Side-chain swaps in a minibinder against a WYL domain-containing protein

The surface this binder covers on its target, a WYL domain-containing protein from Liquorilactobacillus, runs from the N-terminal helix across several strands to further helices, mixing hydrophobic side chains with charged ones. The binder has 70 residues and meets it with two helices. All structures and binding effects here are computed, and none is measured.

Target sequence: MKDILYSAISNTVNDINYKRANINYLYTVQFLKVSSSFGQWYVTAYNHKSEKLQVFRCDKIFSLSVNEKIRPIKTEKAKKILKKKFKNDNATDFEVAITDKGVDIFIKENYPSMTLIYTKKTPIIKGYYNKDEENFISNYFLSYGKEITAIKPTRLKKLIIKKLADNLSYLNHI

Starting binder: NKELLDKALKIHEKAKEIYDELSRRLQEEAEDGSGFGGPDVEKAKRKLNAAFRRFQQYFIQFVNLLIFSN

Predicted structure:
């Protein structure tokens, strides 16, 4: 774990042994982003041979050594590659301000397209949604109720309001 | 950014030690039945797990910030 994190912040390229189903796989990778799910640590890496992103479970990385022959991709290129994999050209960027209770909701359930930031000590969910994810994103934020204190852009606010209105209408006629 | 990562890792290690110790104590109370009712122990376990999960999410966000800030 620690060596993976040091490599990621140092922008180094590494040769790794990855154990899957008792078989060792060799990869030449640059670690770009860490994540966690259900007590397991994951790292998203750029595979320098395939030129694609790949996700590894950190506890299955058996060995790690610096590969000084391959030049790492720069941080700005890494950001673009990560954004392109998850974000379509027609995506909508958003910022949603939340309460401290809203932070508890976010920690319980969040997605790779979102991150929590603080602006002037106010917690803000910053992220994006793709055009085909409008139903998903409106339902997600609907669950926050009064814990949302501001919404950008107005388009997202309208989606949430429409979902509320549709639900109210449905419930009134069942 | 290595120095900031080292500090963050020390904080994470300490938080993990506290979590593990409190989790062990709650499990012993559940098995022993002493001092707590089963629902009270389960409520305390849920609060402890939620607090540690929240800490881990902040830790991950900070590490990713360090990766992208150089």
């Amino acid at each position: 774990m620690k060596d993976i994190l040091y490599s990621a912040i140092s922008n180094t390229v590494n040769d790794i042994n990855y154990k899957r189903a008792n078989i060792n796989y060799l990869y030449t990778v640059q670690f770009l982003k860490v994540s966690s799910s259900f007590g397991q640590w994951y790292v998203t890496a750029y595979n320098h041979k395939s030129e694609k992103l790949q996700v590894f479970r950190c506890d299955k990385i058996f060995s790690l050594s610096v590969n000084e022959k391959i030049r790492p991709i720069k941080t700005e290129k890494a950001k673009k590659i990560l954004k392109k994999k998850f974000k379509n050209d027609n995506a909508t960027d958003f910022e949603v301000a939340i309460t401290d209770k809203g932070v508890d909701i976010f920690i319980k359930e969040n997605y790779p397209s979102m991150t929590l930031i603080y602006t002037k000590k106010t917690p803000i969910i910053k992220g994006y949604y793709n055009k085909d994810e409008e139903n998903f994103i409106s339902n997600y934020f609907l669950s926050y109720g009064k814990e949302i204190t501001a919404i950008k852009p107005t388009r997202l606010k309208k989606l949430i309001i429409k979902k509320l209105a549709d639900n109210l209408s449905y419930l009134n006629h069942i | 950014n290595k120095e900031l990562l080292d500090k963050a890792l020390k904080i994470h290690e300490k938080a993990k030690e506290i979590y593990d110790e409190l989790s062990r104590r709650l499990q012993e109370e559940a098995e022993d039945g002493s001092g707590f009712g089963g629902p009270d122990v389960e409520k305390a376990k849920r609060k402890l797990n939620a607090a540690f999960r929240r800490f881990q999410q902040y830790f991950i966000q900070f590490v990713n910030l360090l990766i992208f800030s150089n």

Each round makes several swaps at once in the template, meaning the best design so far, so an outcome belongs to the whole set. Residues are the binder's unless I mark them as the target's.

1. Arg54 to Phe, Tyr58 to Trp and Val63 to Lys, all in helix 2. Predicted affinity drops sharply, and the variant gets no reliable placement on the target. In the template, Arg54 forms a salt bridge with target Asp104, Tyr58 hydrogen-bonds to target Tyr118, and Val63 rests against target Val34. Phe cannot make that salt bridge, Trp is bulkier and lacks the hydroxyl, and Lys brings charge to a nonpolar contact. Any of these could be responsible.

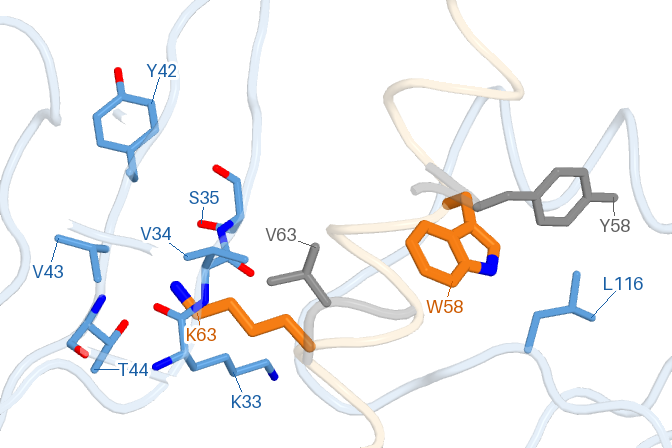
Val63 to Lys and Tyr58 to Trp, laid onto the earlier pose near target Val34 and Leu116, with old side chains gray, new ones orange and target residues blue. Only one of the repeated predictions is pictured each time, with dashes for its possible hydrogen bonds; the text counts only contacts that most of the models share.

2. Val63 to Leu, Ile67 to Val and Phe68 to Leu, near the end of helix 2. Relative to the template, these seem to disfavor complex formation in the model. Leu63 adds target Leu5, Val67 trades target Ile9 for Leu32, and Leu68 keeps the contacts with target Lys79 and Leu82. The chemistry stays hydrophobic and the contacts don't clearly explain the loss, though fit may matter here. The starting design remains the template.

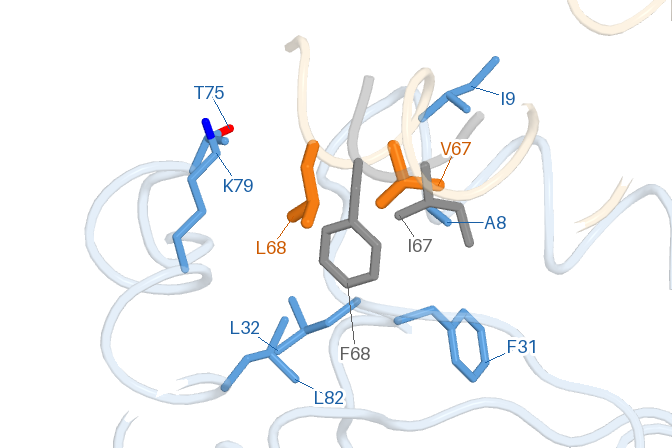
Ile67 to Val and Phe68 to Leu, with target Ala8, Ile9, Leu32, Lys79 and Leu82.

3. Leu9 to Ile in helix 1, with Arg53 to Tyr and Arg54 to His in helix 2. This variant is predicted to perform on par with the template and is not kept. Arg53 only grazes target Lys108, whereas Tyr53 lies against target Phe106, Ile107 and Leu116 and hydrogen-bonds to the Leu116 backbone. His54 gives up the salt bridge to target Asp104, which Arg46 takes over, and Ile9 adds target Leu5. Gains and losses may cancel.

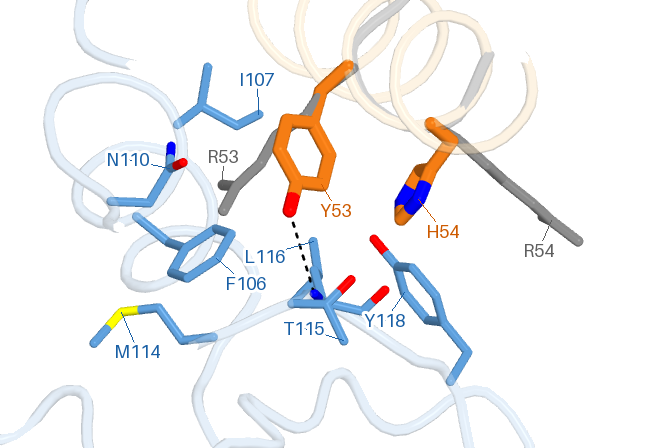
Arg53 to Tyr and Arg54 to His, with target Phe106, Ile107, Leu116 and Tyr118.

4. Arg53 to Lys, Asn64 to Leu and Leu66 to Ala. Computed affinity falls a long way, and no trustworthy complex emerges. Arg53 and Leu66 have only marginal contacts to lose, but Asn64 hydrogen-bonds to the backbone of target Val34, in a strand. A Leu side chain cannot do that, which makes it my main suspect.

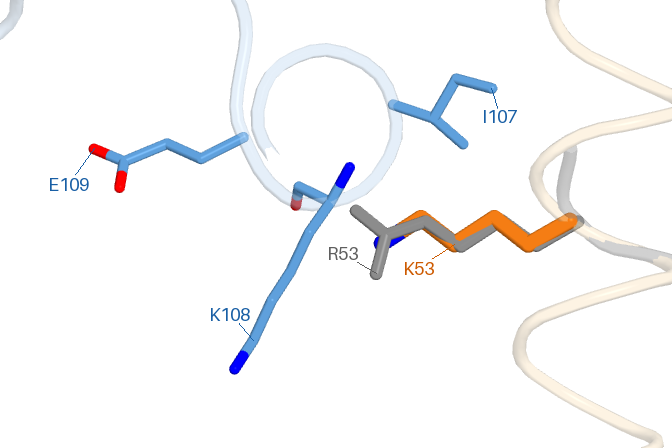
Arg53 to Lys, laid onto the earlier pose beside target Ile107, Lys108 and Glu109.

5. Glu31 to Pro in helix 1, Arg53 to Tyr and Arg54 to Asn. Complex formation looks essentially unaffected in the prediction, so the template stays. Position 31 is off the interface. Tyr53 finds the same hydrophobic patch as in round 3, while Asn54 only brushes target Leu116 and Tyr118, again leaving target Asp104 to Arg46. The binder shifts, and Asn70 loses its hydrogen bond to the backbone of target Ile9.

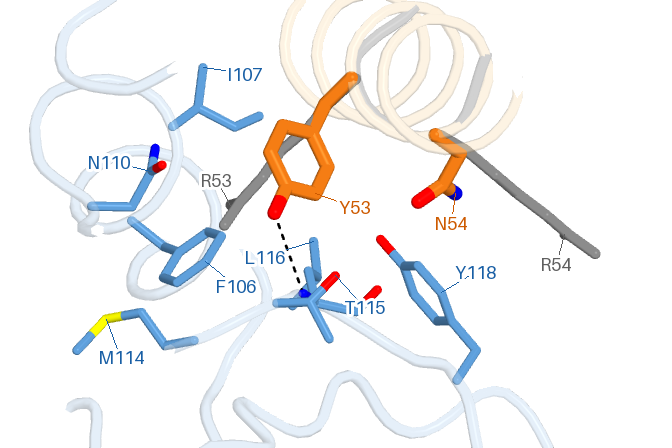
Arg53 to Tyr and Arg54 to Asn, with target Phe106, Ile107, Leu116 and Tyr118.

6. Lys2 to Arg in helix 1, Arg53 to Tyr and Phe68 to Leu. The variant is predicted to outperform the template and replaces it. Arg2 keeps the contact with target Tyr6. Tyr53 covers target Phe106, Ile107 and Leu116, and Leu68 adds target Thr75 to Lys79 and Leu82. Unlike in rounds 3 and 5, Arg54 is retained, and it now touches target Tyr118. Burying a ring on a nonpolar patch plausibly helps, but Tyr53 has already appeared without a gain, so the credit goes to the combination.

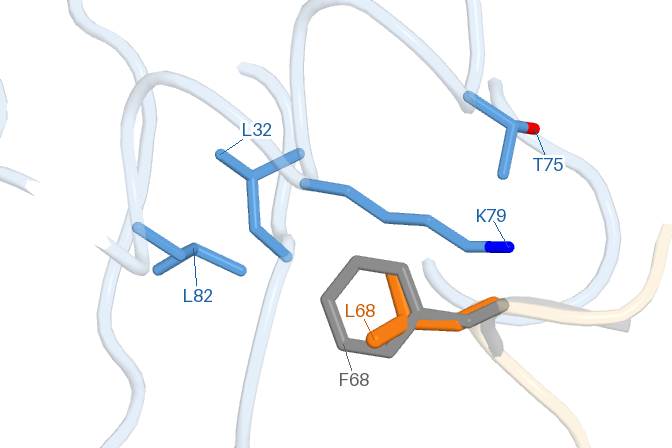
Phe68 to Leu, with target Leu32, Thr75, Lys79 and Leu82.

7. Ala50 to Ser, Tyr53 to Glu and Phe59 to Val, all in helix 2. Predicted affinity decreases. None of the new side chains holds a lasting contact: the hydrophobic patch loses Tyr53, and target Trp41 loses Phe59. A carboxylate is a poor match for that patch, and Val is probably too short to reach the tryptophan.

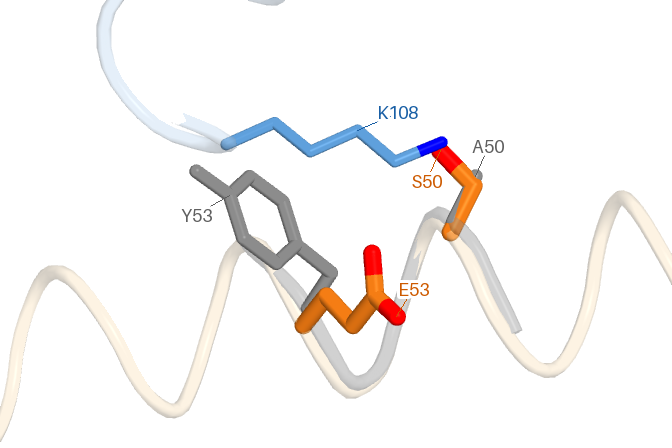
Tyr53 to Glu and Ala50 to Ser, with target Lys108.

8. Asp6 to Leu and Leu9 to Arg in helix 1, with Asn70 to Asp at the C-terminus. The model suggests these disfavor the complex. Leu6 drops the hydrogen bond to target Tyr6, and Asp70 loses those to target Ile9 and Thr75. Arg9 puts a positive charge beside target Lys2, a likely repulsion. A new hydrogen bond from Arg2 to target Ser10 apparently does not compensate.

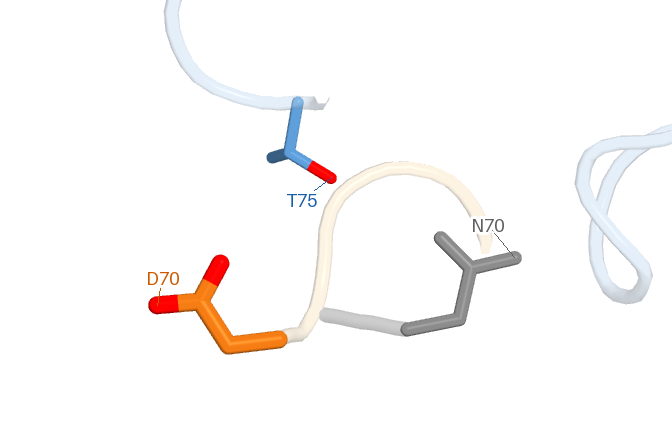
Asn70 to Asp, with target Thr75.

9. Ala50 to Ile, Ile60 to Lys and Leu66 to Arg. This variant performs far worse than the template in the computation, with no dependable binding geometry. Ala50 and Leu66 sit at the fringe, but Ile60 nestles against target Val34, Ser35, Ser36 and Trp41. Burying a lysine there should be costly, although the other swaps may contribute.

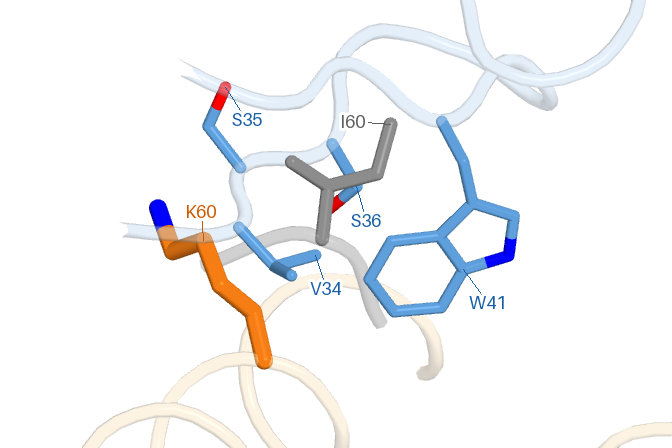
Ile60 to Lys, with target Val34, Ser35, Ser36 and Trp41.

10. Tyr53 to Ile, Arg54 to Val and Asn70 to Tyr. Modelled affinity goes down. Ile53 merely skims target Ile107, Val54 loses target Tyr118, and Tyr70 keeps the backbone hydrogen bond to target Thr75 but not the bond to target Ile9. Hydrophobicity alone seems insufficient at 53, where a short branched side chain lacks the reach of a ring.

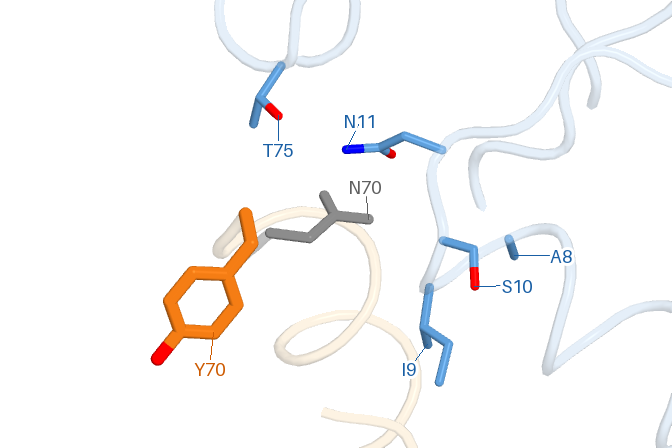
Asn70 to Tyr, with target Ala8, Ile9, Ser10, Asn11 and Thr75.

11. Asn1 to Ser at the N-terminus, His12 to Tyr in helix 1 and Ala50 to Val. These are predicted to favor complex formation, and the variant becomes the template. Ser1 stays peripheral. Tyr12 settles against target Trp41, which His hardly reaches, and Val50 makes a firm contact with target Leu116. Arg46 moves toward target Asp100 and Val103, while Arg54 leaves target Tyr118. My reading is that two slightly larger side chains fill loose spots beside hydrophobic residues.

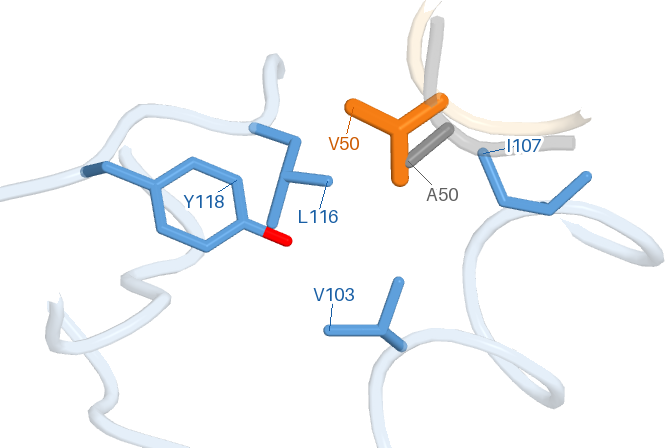
Ala50 to Val, with target Val103, Ile107, Leu116 and Tyr118.

12. Asp6 to Ala and Lys7 to Arg in helix 1, with Gln56 to Lys in helix 2. The variant does better than the template in the prediction and is carried forward. Lys56 keeps the contact with target Trp41 and adds a hydrogen bond to target Ser36, a good use of a nonpolar stem with a polar tip. Arg7 is away from the target. Ala6 gives up the hydrogen bond to target Tyr6, so that bond looks dispensable, and Leu9 now reaches the ring. Arg54 also regains target Tyr118.

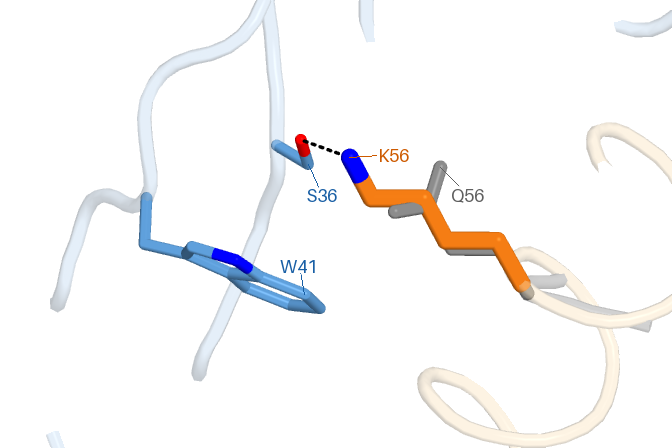
Gln56 to Lys, with target Ser36 and Trp41.

13. Gly33 to Ala in the connecting loop, Arg54 to His and Gln61 to Glu. Predicted affinity is maintained, and the template is unchanged. Positions 33 and 61 do not engage the target. His54 exchanges the contact with target Tyr118 for a hydrogen bond to the backbone of target Leu116, apparently an even trade.

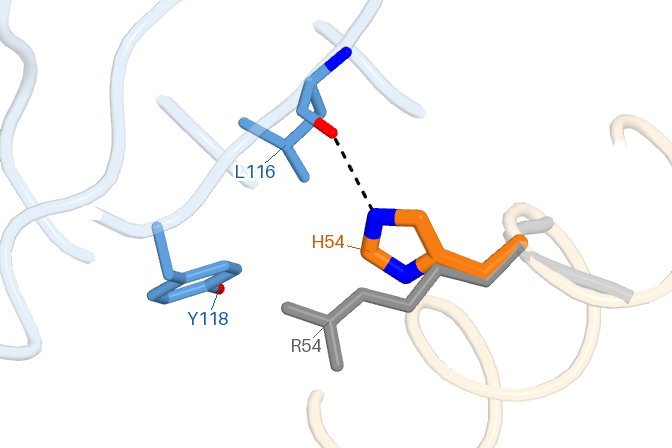
Arg54 to His, with target Leu116 and Tyr118.

14. Ser23 to Asp in helix 1, with Gly38 to Arg and Gln61 to Glu in helix 2. These seem to leave modelled complex formation unaffected and are not adopted. None of the positions makes a persistent target contact before or after, which probably explains why the new charges are tolerated.

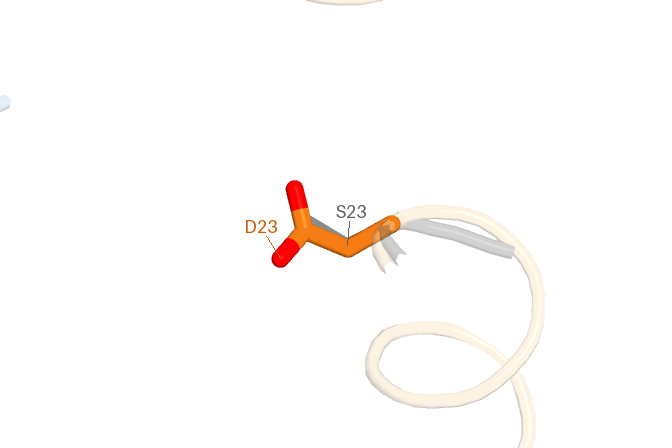
Ser23 to Asp, with no target residue near enough to draw.

15. Tyr53 to Trp, Phe59 to Ala and Leu68 to Val. Against the target, this variant is predicted to perform much worse than the template. Trp53 touches more than Tyr does, adding target Asn110 and Thr115, but its hydrogen bond goes to Asn110 instead of the Leu116 backbone. Ala59 leaves target Trp41, and Val68 loses target Leu82 and only brushes Thr75 and Lys79. Shrinking two hydrophobic anchors likely outweighs anything the larger ring offers.

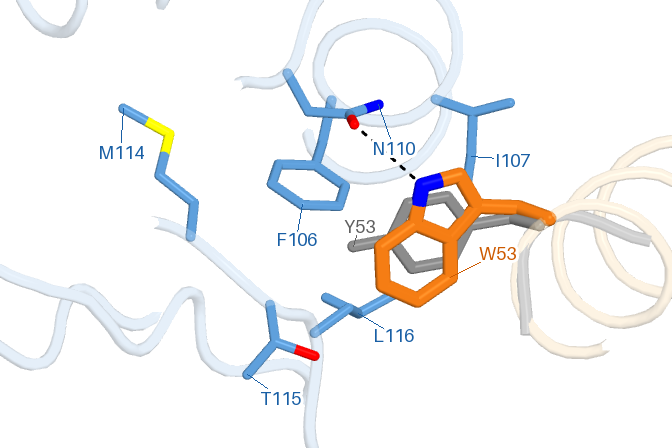
Tyr53 to Trp, with target Phe106, Ile107, Asn110, Thr115 and Leu116.

16. Ala6 to Leu, Leu9 to Lys and Tyr53 to Phe. Expected affinity decreases greatly. Phe53 stays on its patch but has no hydroxyl for the backbone of target Leu116. Helix 1 comes loose: neither Leu6 nor Lys9 holds the target, and Arg2 and Leu5 both lose target Tyr6. As in round 8, a positive charge at 9 may be repelled by target Lys2, but both rounds also carry Leu6, so I can't separate them.

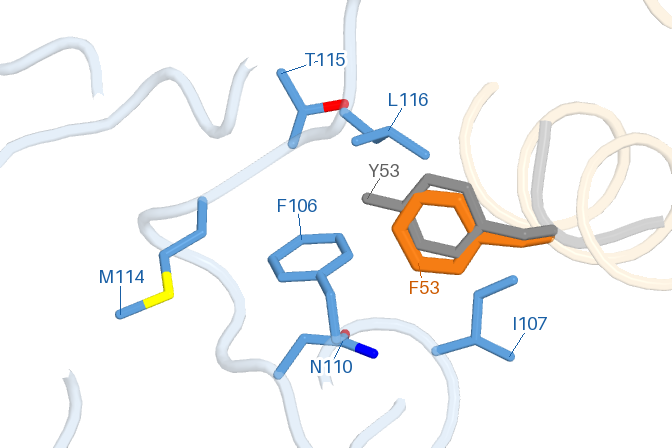
Tyr53 to Phe, with target Phe106, Ile107, Asn110 and Leu116.

17. Ala6 to Tyr, Leu66 to Ala and Leu68 to Gln. Relative to the template, these are predicted to disfavor the complex. The new Tyr6 and Ala66 make only glancing contacts, like their predecessors. Gln68 keeps target Lys79 but loses Thr75 and Leu82, suggesting that an amide suits this spot poorly. The salt bridge from Glu13 to target Lys2 also disappears.

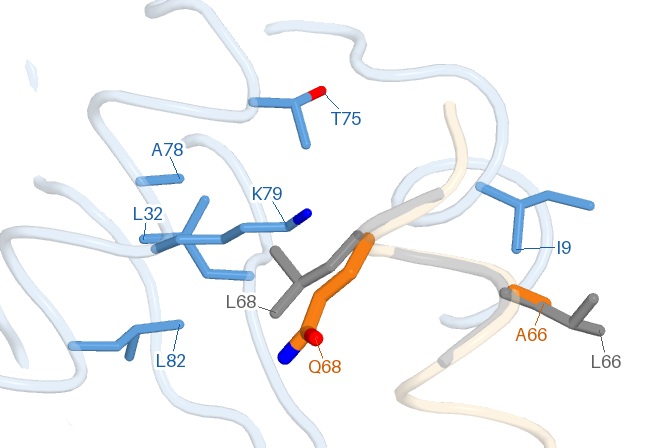
Leu68 to Gln and Leu66 to Ala, with target Ile9, Thr75, Lys79 and Leu82.

The best design overall is the round 12 variant, which carries the swaps from rounds 6, 11 and 12. It is predicted to bind far better than the start, with a confidently modelled interface.

Final binder: SRELLARALKIYEKAKEIYDELSRRLQEEAEDGSGFGGPDVEKAKRKLNVAFYRFKQYFIQFVNLLILSN

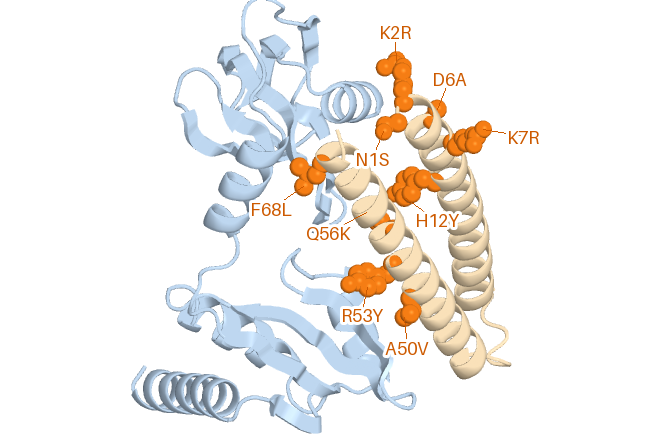
The final complex, with the target pale blue, the binder pale orange and side chains that differ from the start as orange spheres.

The predictions favor hydrophobic cover along this whole surface. Target Phe106, Ile107 and Leu116 suit Tyr53, with Val50 alongside. Target Trp41 and Val34 take a cluster of Tyr12, Phe59, Ile60 and Val63. The target's N-terminal helix is met by Leu5, Leu9 and Ile67, and target Leu82 by Leu68.

Among polar contacts, the favored design pairs Glu13 with target Lys2, Arg46 with target Asp104, Lys56 with target Ser36, and Asn64 with the backbone of target Val34. Position 54 accepts Arg or His, and a small residue serves at 6.

Since no swap is tested alone, the warnings are inferences: avoid positive charge at 9, 60 and 63, short or acidic side chains at 53, smaller ones at 59, Val or Gln at 68, and loss of the hydrogen bond at 64. Changes away from the interface, as at 23, 38 and 61, are predicted to matter little.